# Fitting a nanobody to a histidine phosphatase family protein

A glutamate, charged among alanines and leucines, sits on a helix of our target, a histidine phosphatase family protein from a Chitinophagaceae bacterium. That helix, another helical stretch and nearby loops form the site facing our binder, a 121-residue nanobody.

Target: MKYAISFCFCLMLLGVKAQTTTIILLRHAEKDTTQQTAMMKANPPLTAAGELRASKLLTVLKAYRPDIIYSTNFTRTKATVTPLAQKFNKEIQLYDAKDLVKFAAELEAQKGKTMVVAGHSNTTPALVNLLIKQTKYKDLPDSIYNKFWIVTITNGVATEQVVEY

Starting binder: QVQLVESGGGLVQPGGSLRLSCAASGITNSYYVIGWYRQAPGKQRELVARSNSFGITRYADSVKGRFTISRDNDKSTVYLQMNSLKPEDTAVYYCNIVRFGSGGSSYQSSWGQGTQVTVSS

In silico complex, binder last:
Amino acid sequence: MKYAISFCFCLMLLGVKAQTTTIILLRHAEKDTTQQTAMMKANPPLTAAGELRASKLLTVLKAYRPDIIYSTNFTRTKATVTPLAQKFNKEIQLYDAKDLVKFAAELEAQKGKTMVVAGHSNTTPALVNLLIKQTKYKDLPDSIYNKFWIVTITNGVATEQVVEY
Amino acid sequence: QVQLVESGGGLVQPGGSLRLSCAASGITNSYYVIGWYRQAPGKQRELVARSNSFGITRYADSVKGRFTISRDNDKSTVYLQMNSLKPEDTAVYYCNIVRFGSGGSSYQSSWGQGTQVTVSS
């Protein structure tokens, strides 16, 4: 009786420890600032260099299999994750960067999943801070396109790393 | 070093077709973006069509549905098939490649010398 209860408790603890949520957060790749129309200036596409960087994600993220790929509704953010979305046959899911608190809660609720999130120089580090529950990261400088965060959440404890690529 | 040689330009009547070729040599990178740009007199150079190493393409709105970019990886050649040509397609067409430099932290961009396309009745 006494050891049977302890045995069941150990099995339940092993099951609980198996879940890790992985969130890969990145700013869109290099945008084209040479566009002439007001529409294209407000929603610029990637440059050729930006398209090359988007393709590089396939190599640098080769150890990961995304369950969900998120983007804001901009040409540059969607294009940055399009190579990943095509590789894994995923539809890009849109999120609203105006309510990052709500989105962070949505990401945290997706237990045990691997998710990729494309955002912007200000919203991406802000979302990382919400996930790690710290005010640690500032906005990325406009010239920095070569960094992403990996946030892992296990038993409600988040850790993060910054990767250059 | 990477060298790009364009060919296939010429004079054609409106509604006609041309196929441009860009023979690329010296590419050692696993990943690159290659494509076509054009420049008409007095205008800035503009994108026509680009493709990455995985076949993901981008077209200018003005050529979408009329032009097709394609590649022959065995010959390191990229093509631009131009159909339903219009006088406003008249320009010098340039091949361009973008790739990472040594170490992967910088970009290198190479251009061909260009090939003239003239669409005139």
């Amino acid at each position: 009786m006494k050891y049977a209860i302890s045995f069941c408790f150990c099995l339940m603890l092993l099951g609980v420890k198996a879940q890790t949520t992985t969130i890969i957060l990145l700013r869109h790749a290099e945008k084209d600032t040479t566009q002439q129309t007001a529409m294209m200036k407000a929603n610029p596409p990637l440059t050729a260099a930006g398209e090359l960087r988007a393709s590089k994600l396939l190599t640098v993220l080769k150890a990961y299999r995304p369950d969900i790929i998120y983007s804001t509704n901009f040409t540059r953010t969607k294009a940055t994750v399009t190579p990943l979305a095509q590789k894994f046959n995923k539809e890009i899911q849109l999120y609203d960067a105006k309510d990052l608190v709500k989105f962070a809660a949505e990401l945290e609720a997706q237990k045990g999943k691997t998710m990729v999130v494309a955002g912007h120089s200000n919203t991406t580090p802000a979302l990382v801070n919400l996930l790690i529950k710290q005010t640690k990261y500032k906005d990325l400088p406009d010239s920095i396109y070569n960094k992403f965060w990996i946030v892992t959440i296990t038993n409600g404890v988040a850790t993060e790393q910054v990767v250059e690529y | 070093q990477v060298q790009l040689v364009e060919s296939g330009g010429g004079l054609v009547q409106p509604g006609g077709s041309l196929r441009l070729s860009c023979a690329a040599s010296g590419i050692t990178n696993s990943y690159y973006v290659i494509g076509w740009y054009r420049q008409a007199p007095g205008k800035q150079r503009e994108l026509v069509a680009r493709s990455n190493s995985f076949g993901i393409t981008r077209y200018a709105d003005s050529v979408k549905g009329r032009f097709t970019i394609s590649r022959d990886n065995d010959k390191s050649t990229v093509y631009l098939q131009m159909n339903s040509l219009k006088p406003e397609d008249t320009a010098v067409y340039y091949c361009n490649i973008v790739r990472f430099g040594s170490g992967g932290s910088s970009y290198q961009s190479s251009w061909g010398q260009g090939t003239q396309v003239t669409v005139s009745s």

Every structure and outcome here is computed, with no experiment behind it. Numbering is sequential along each chain and follows no antibody scheme. Each candidate makes replacements in the template, the best binder so far.

## R50G

Problem: Binder R50, in CDR2, forms a salt bridge with target E51, hydrogen-bonds to the L46 backbone and rests against A48. Does R50G bind more tightly than the template in the model?

Solution: No; predicted binding is far weaker. No reliable pose emerges, probably because glycine has no side chain to make those interactions.

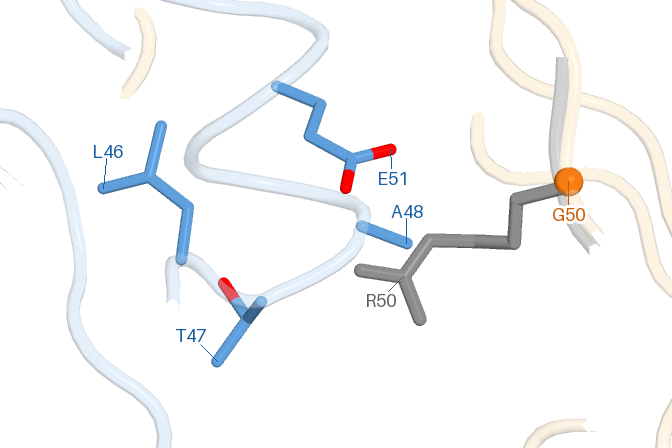
R50G laid onto the template's pose, with the old side chain gray, the replacement orange and target L46, A48 and E51 blue. These views use one predicted model apiece and draw its polar contacts as dashes; the text follows the consensus of the predictions, so the two can differ.

## Y107L

Problem: Binder Y107, in CDR3, hydrogen-bonds to target E30 and R53 and lies against E30, A49 and L52. Would Y107L be preferred over the template?

Solution: No, the template is predicted to bind better. Leucine reaches only target A49, and binder N52 loses its hydrogen bond to target S55. These losses may explain the drop.

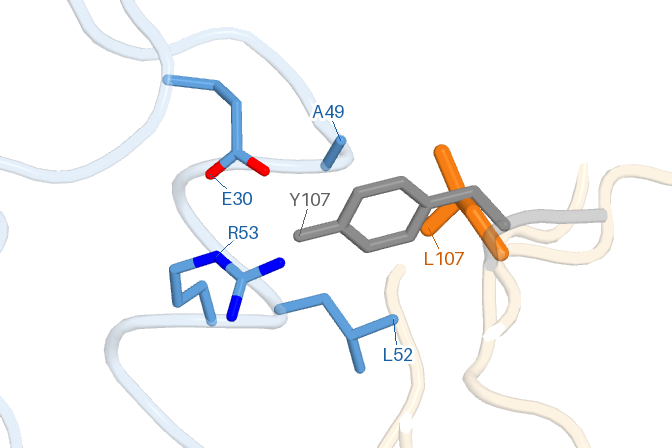
Y107L with target E30, A49, L52 and R53.

## F54V

Problem: Binder F54, in CDR2, leans on target S55 and L58. Would F54V leave the nanobody binding any differently?

Solution: Yes, more strongly, by prediction. Valine keeps the L58 contact, while binder Y31 settles against target S55 and L58. Perhaps the smaller side chain makes room for it. F54V joins the template.

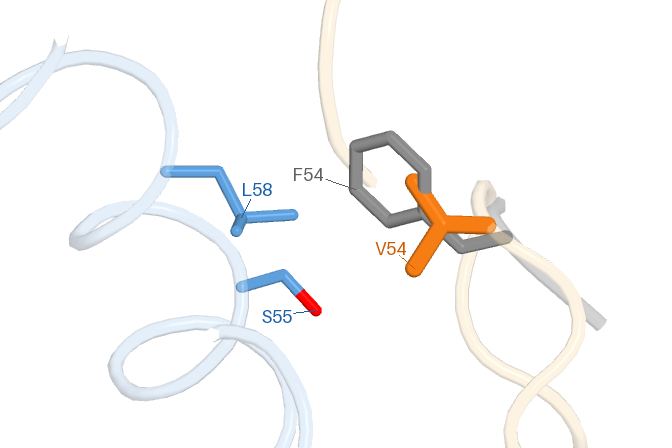
F54V with target S55 and L58.

## R58Y

Problem: Binder R58, in CDR2, touches target P45. Say we engineer in R58Y. Gain, loss, or no real change?

Solution: A predicted loss. Tyrosine still touches P45, although binder Y107 loses a hydrogen bond to the target's A49 backbone. The local contacts do not explain the result.

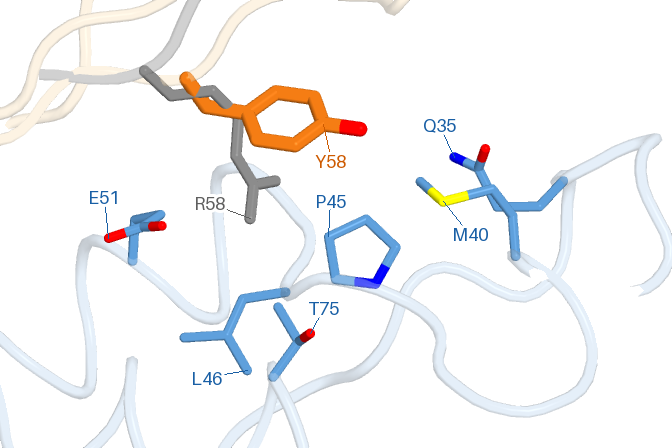
R58Y with target residues including P45, L46 and E51.

## G104T/Y107I

Problem: In CDR3, binder G104 grazes target K56. Binder Y107 hydrogen-bonds to target E30, R53 and the A49 backbone and touches L52. Gain, loss or no change from G104T/Y107I?

Solution: Essentially no predicted change, so the template stays. Threonine makes no lasting contact, and isoleucine keeps only nonpolar contacts with target A49 and L52. That packing may suffice, or G104T may offset a loss; the pair cannot tell us which.

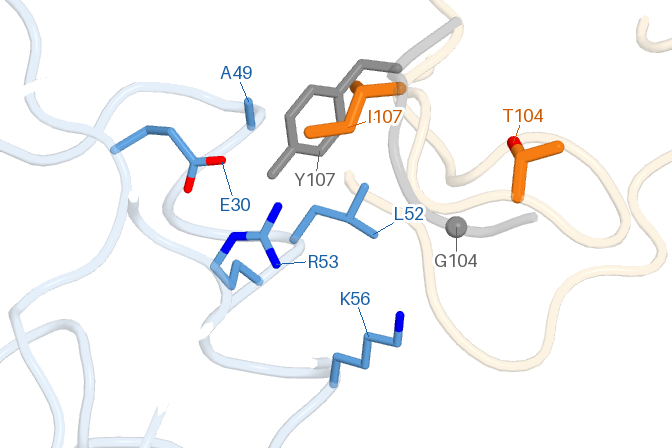
G104T/Y107I with target E30, A49, L52, R53 and K56.

## R50T

Problem: Binder R50 engages target A48, E51 and the L46 backbone. Is R50T expected to bind more tightly than the template?

Solution: No; computed binding is far weaker, with no dependable pose. Threonine can hydrogen-bond, but it is uncharged and probably too short to reach arginine's partners.

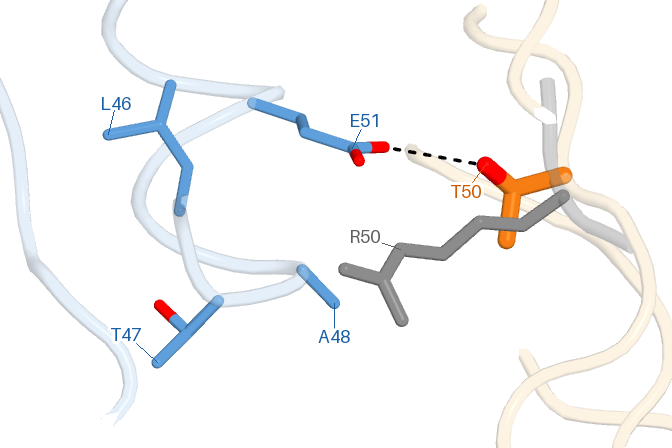
R50T with target L46, T47, A48 and E51.

## Y107W

Problem: Binder Y107 contacts target E30, A49, L52 and R53. Would Y107W, with its larger ring system, be preferred for engaging the target?

Solution: No, the template binds better in the model. Tryptophan touches target E30 and A49 without hydrogen-bonding, which suggests that aromatic bulk cannot substitute for tyrosine's shape and hydroxyl.

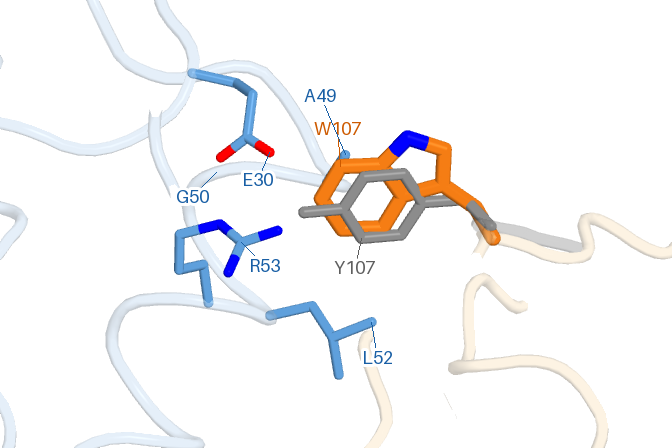
Y107W with target E30, A49, L52 and R53.

## Y31L

Problem: Binder Y31, in CDR1, lies against target S55 and L58 and hydrogen-bonds to T59. Would Y31L bind any differently from the template?

Solution: Yes, it is predicted to bind more strongly. Leucine gives up the hydrogen bond and nestles against target S55 and K56, where a compact aliphatic group may fit better. Y31L is carried forward.

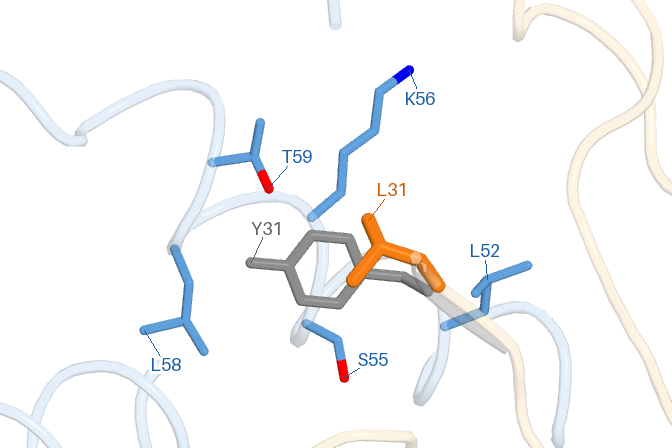
Y31L with target S55, K56, L58 and T59.

## R50Y

Problem: Binder R50 pairs with target E51, bonds to the L46 backbone and touches A48. Say we introduce R50Y. Gain, loss, or no real change?

Solution: A large predicted loss. Yet tyrosine hydrogen-bonds to target E51 and the L46 backbone and touches T47 and A48, while CDR3 gains contacts. The salt bridge is missing, so positive charge is probably what glycine, threonine and tyrosine all fail to supply.

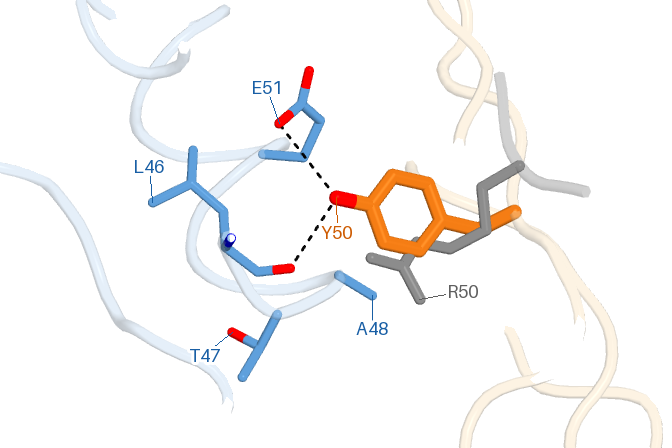
R50Y with target L46, T47, A48 and E51.

## Y107R

Problem: Binder Y107 hydrogen-bonds to the target's acidic E30 and basic R53 while covering A49 and L52. Gain, loss or no change from Y107R?

Solution: Loss, and a large one by prediction. Arginine forms a salt bridge with target E30 and touches A49, but leaves L52 and approaches R53. Repulsion between the arginines likely outweighs the new pairing.

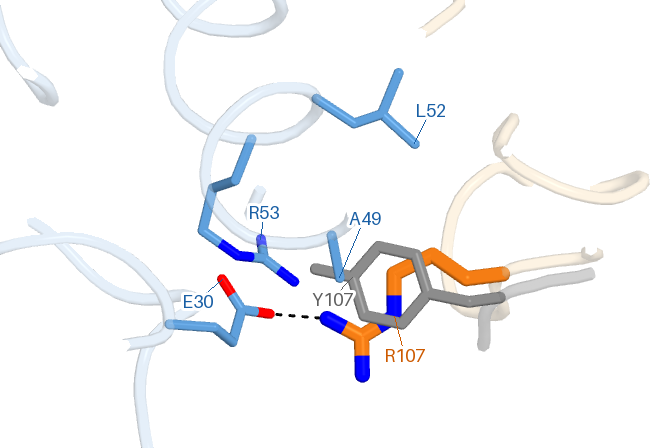
Y107R with target E30, A49, L52 and R53.

## S105T/Y107I

Problem: Binder S105, in CDR3, has no stable target partner, whereas Y107 meets target E30, A49, L52 and R53. Is S105T/Y107I modelled to bind more tightly than the template?

Solution: No; predicted binding is weaker despite added contacts elsewhere. Threonine brushes target R53 and K56, and isoleucine holds only A49. Unlike in G104T/Y107I, it misses target L52, which may matter, though neither replacement is tested alone.

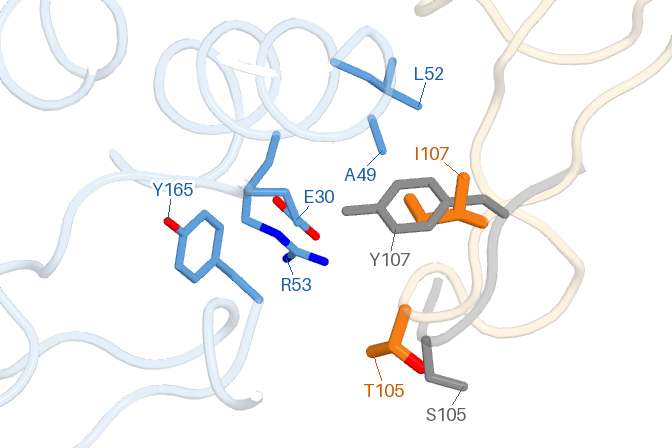
S105T/Y107I with target E30, A49, L52, R53 and Y165.

## L31F

Problem: Binder L31 sits against target S55 and K56. Would L31F be preferred over the template?

Solution: No, the template has better computed binding. Phenylalanine touches target S55, L58 and T59 and misses K56, much as tyrosine does. An aromatic ring seems to fit less well here than leucine.

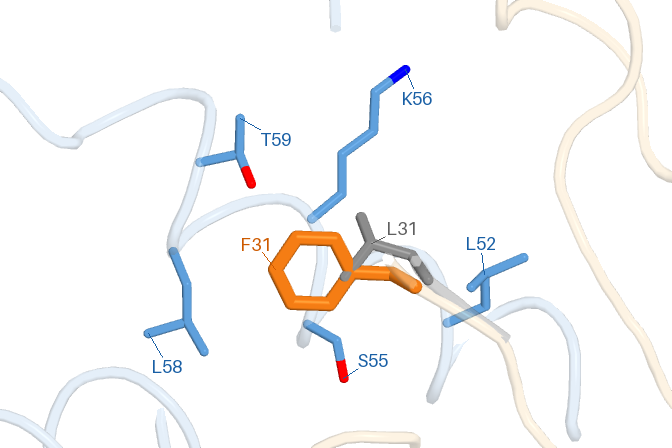
L31F with target S55, K56, L58 and T59.

## V33T/F100L

Problem: Binder V33, in CDR1, contacts target A48, E51 and L52. Binder F100, in CDR3, covers target L52, R53 and K56. Would V33T/F100L bind any differently?

Solution: Yes, far more weakly in the prediction. Threonine hydrogen-bonds to the target backbone at A48 and L52 but packs only against A48, and leucine loses target R53. Poorer nonpolar packing is a plausible cause, and either replacement could be responsible.

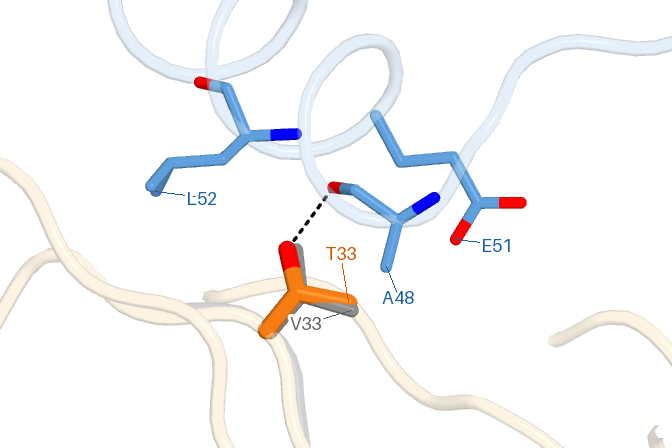
V33T with target A48, E51 and L52.

## Y32N/N52T

Problem: Binder Y32, in CDR1, skims target L52, and binder N52, in CDR2, hydrogen-bonds to target S55. Say we build in Y32N/N52T. Gain, loss, or no real change?

Solution: A predicted gain, and both enter the template. Asparagine still skims target L52, threonine lightly meets target E51 and S55, and binder V54 now rests on S55. Closer seating may help, but these contacts offer no clear explanation or way to divide the credit.

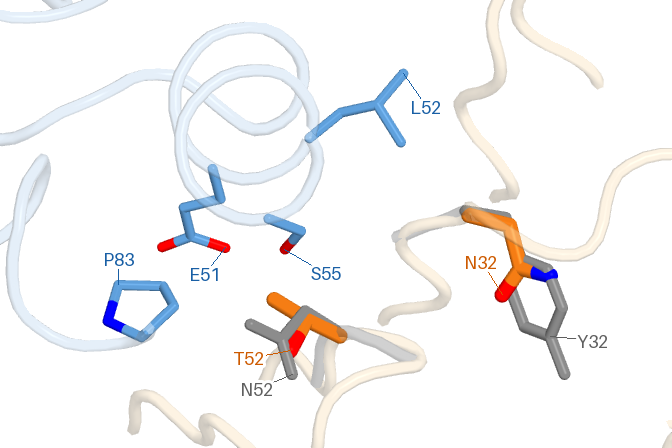
Y32N/N52T with target E51, L52, S55 and P83.

## N32H

Problem: Binder N32 makes only glancing contact with target L52. Gain, loss or no change from N32H?

Solution: No real change is predicted, and N32 stays. Histidine touches L52 just as lightly, suggesting that this position contributes little directly.

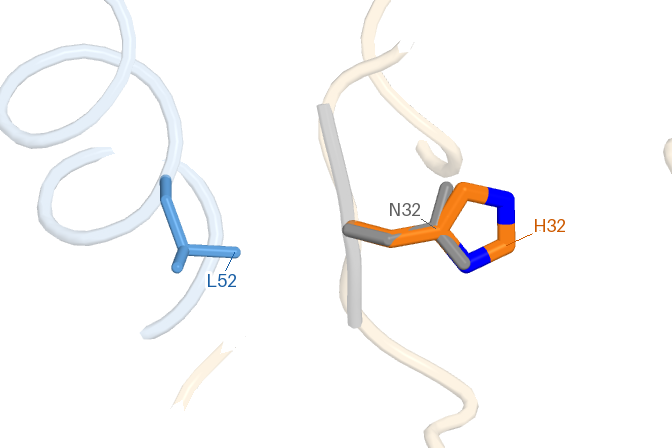
N32H with target L52.

## L31E/R58Q

Problem: Binder L31 contacts target S55 and K56, and binder R58 contacts target P45. Should we expect L31E/R58Q to bind more tightly than the template?

Solution: No; modelled binding is weaker. Glutamate touches target K56 and hydrogen-bonds to T59, while glutamine bonds to target E51. Binder R50 loses its salt bridge, and binder I56 leaves target Q86. The broken bridge may contribute, though we cannot blame either replacement alone.

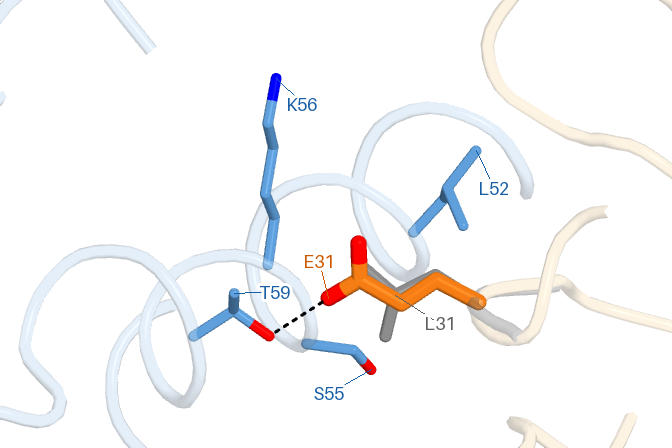
L31E with target S55, K56 and T59.

## F100P/Y107L

Problem: Binder F100 lies on target L52 and K56, and binder Y107 engages target E30, A49, L52 and R53. Would F100P/Y107L be preferred over the template?

Solution: No, the template is expected to bind better. Proline retains only target L52, and leucine only A49. Binder R58 leaves target P45 and takes over the E51 salt bridge from binder R50. Thinner CDR3 contact probably contributes, consistent with Y107L alone.

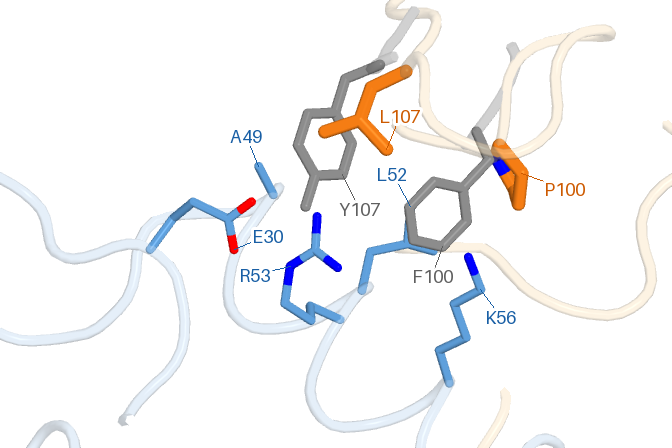
F100P/Y107L with target E30, A49, L52, R53 and K56.

## Y31L/Y32N/N52T/F54V

The best design overall carries Y31L/Y32N/N52T/F54V. Its interface is confidently modelled, and its predicted binding is far better than the starting binder's.

Final binder: QVQLVESGGGLVQPGGSLRLSCAASGITNSLNVIGWYRQAPGKQRELVARSTSVGITRYADSVKGRFTISRDNDKSTVYLQMNSLKPEDTAVYYCNIVRFGSGGSSYQSSWGQGTQVTVSS

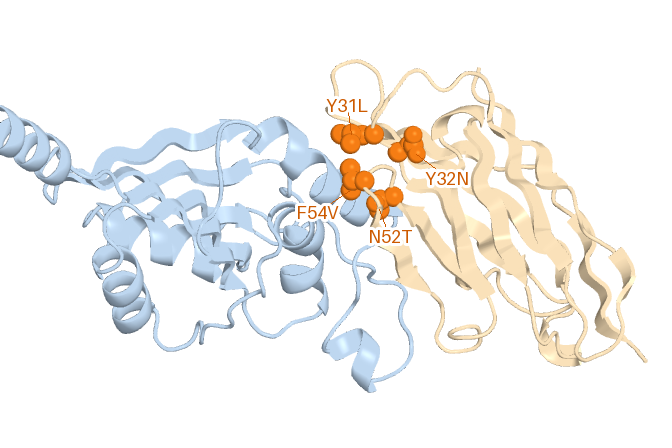
The final complex, with the target pale blue, the binder pale orange and the Y31L/Y32N/N52T/F54V side chains as orange spheres.

So what does this target want? The predictions favor arginine at binder position 50, pairing with target E51 and bonding to the L46 backbone. At binder 107 they favor tyrosine, which links target E30 and R53 while covering A49 and L52. Isoleucine matches it only alongside G104T.

Along the helices, they favor nonpolar binder side chains: leucine at 31 and valine at 54 over aromatic rings, with V33 and F100 retained. Binder R58 is best kept beside target P45. N32 and T52 are favored as a pair, and histidine serves about equally at 32. Binder I56 and V98 also contact the target but remain untested.

The predictions argue against a neutral residue at binder 50, a positive charge or larger ring at 107, and judging a candidate simply by the hydrogen bonds it adds.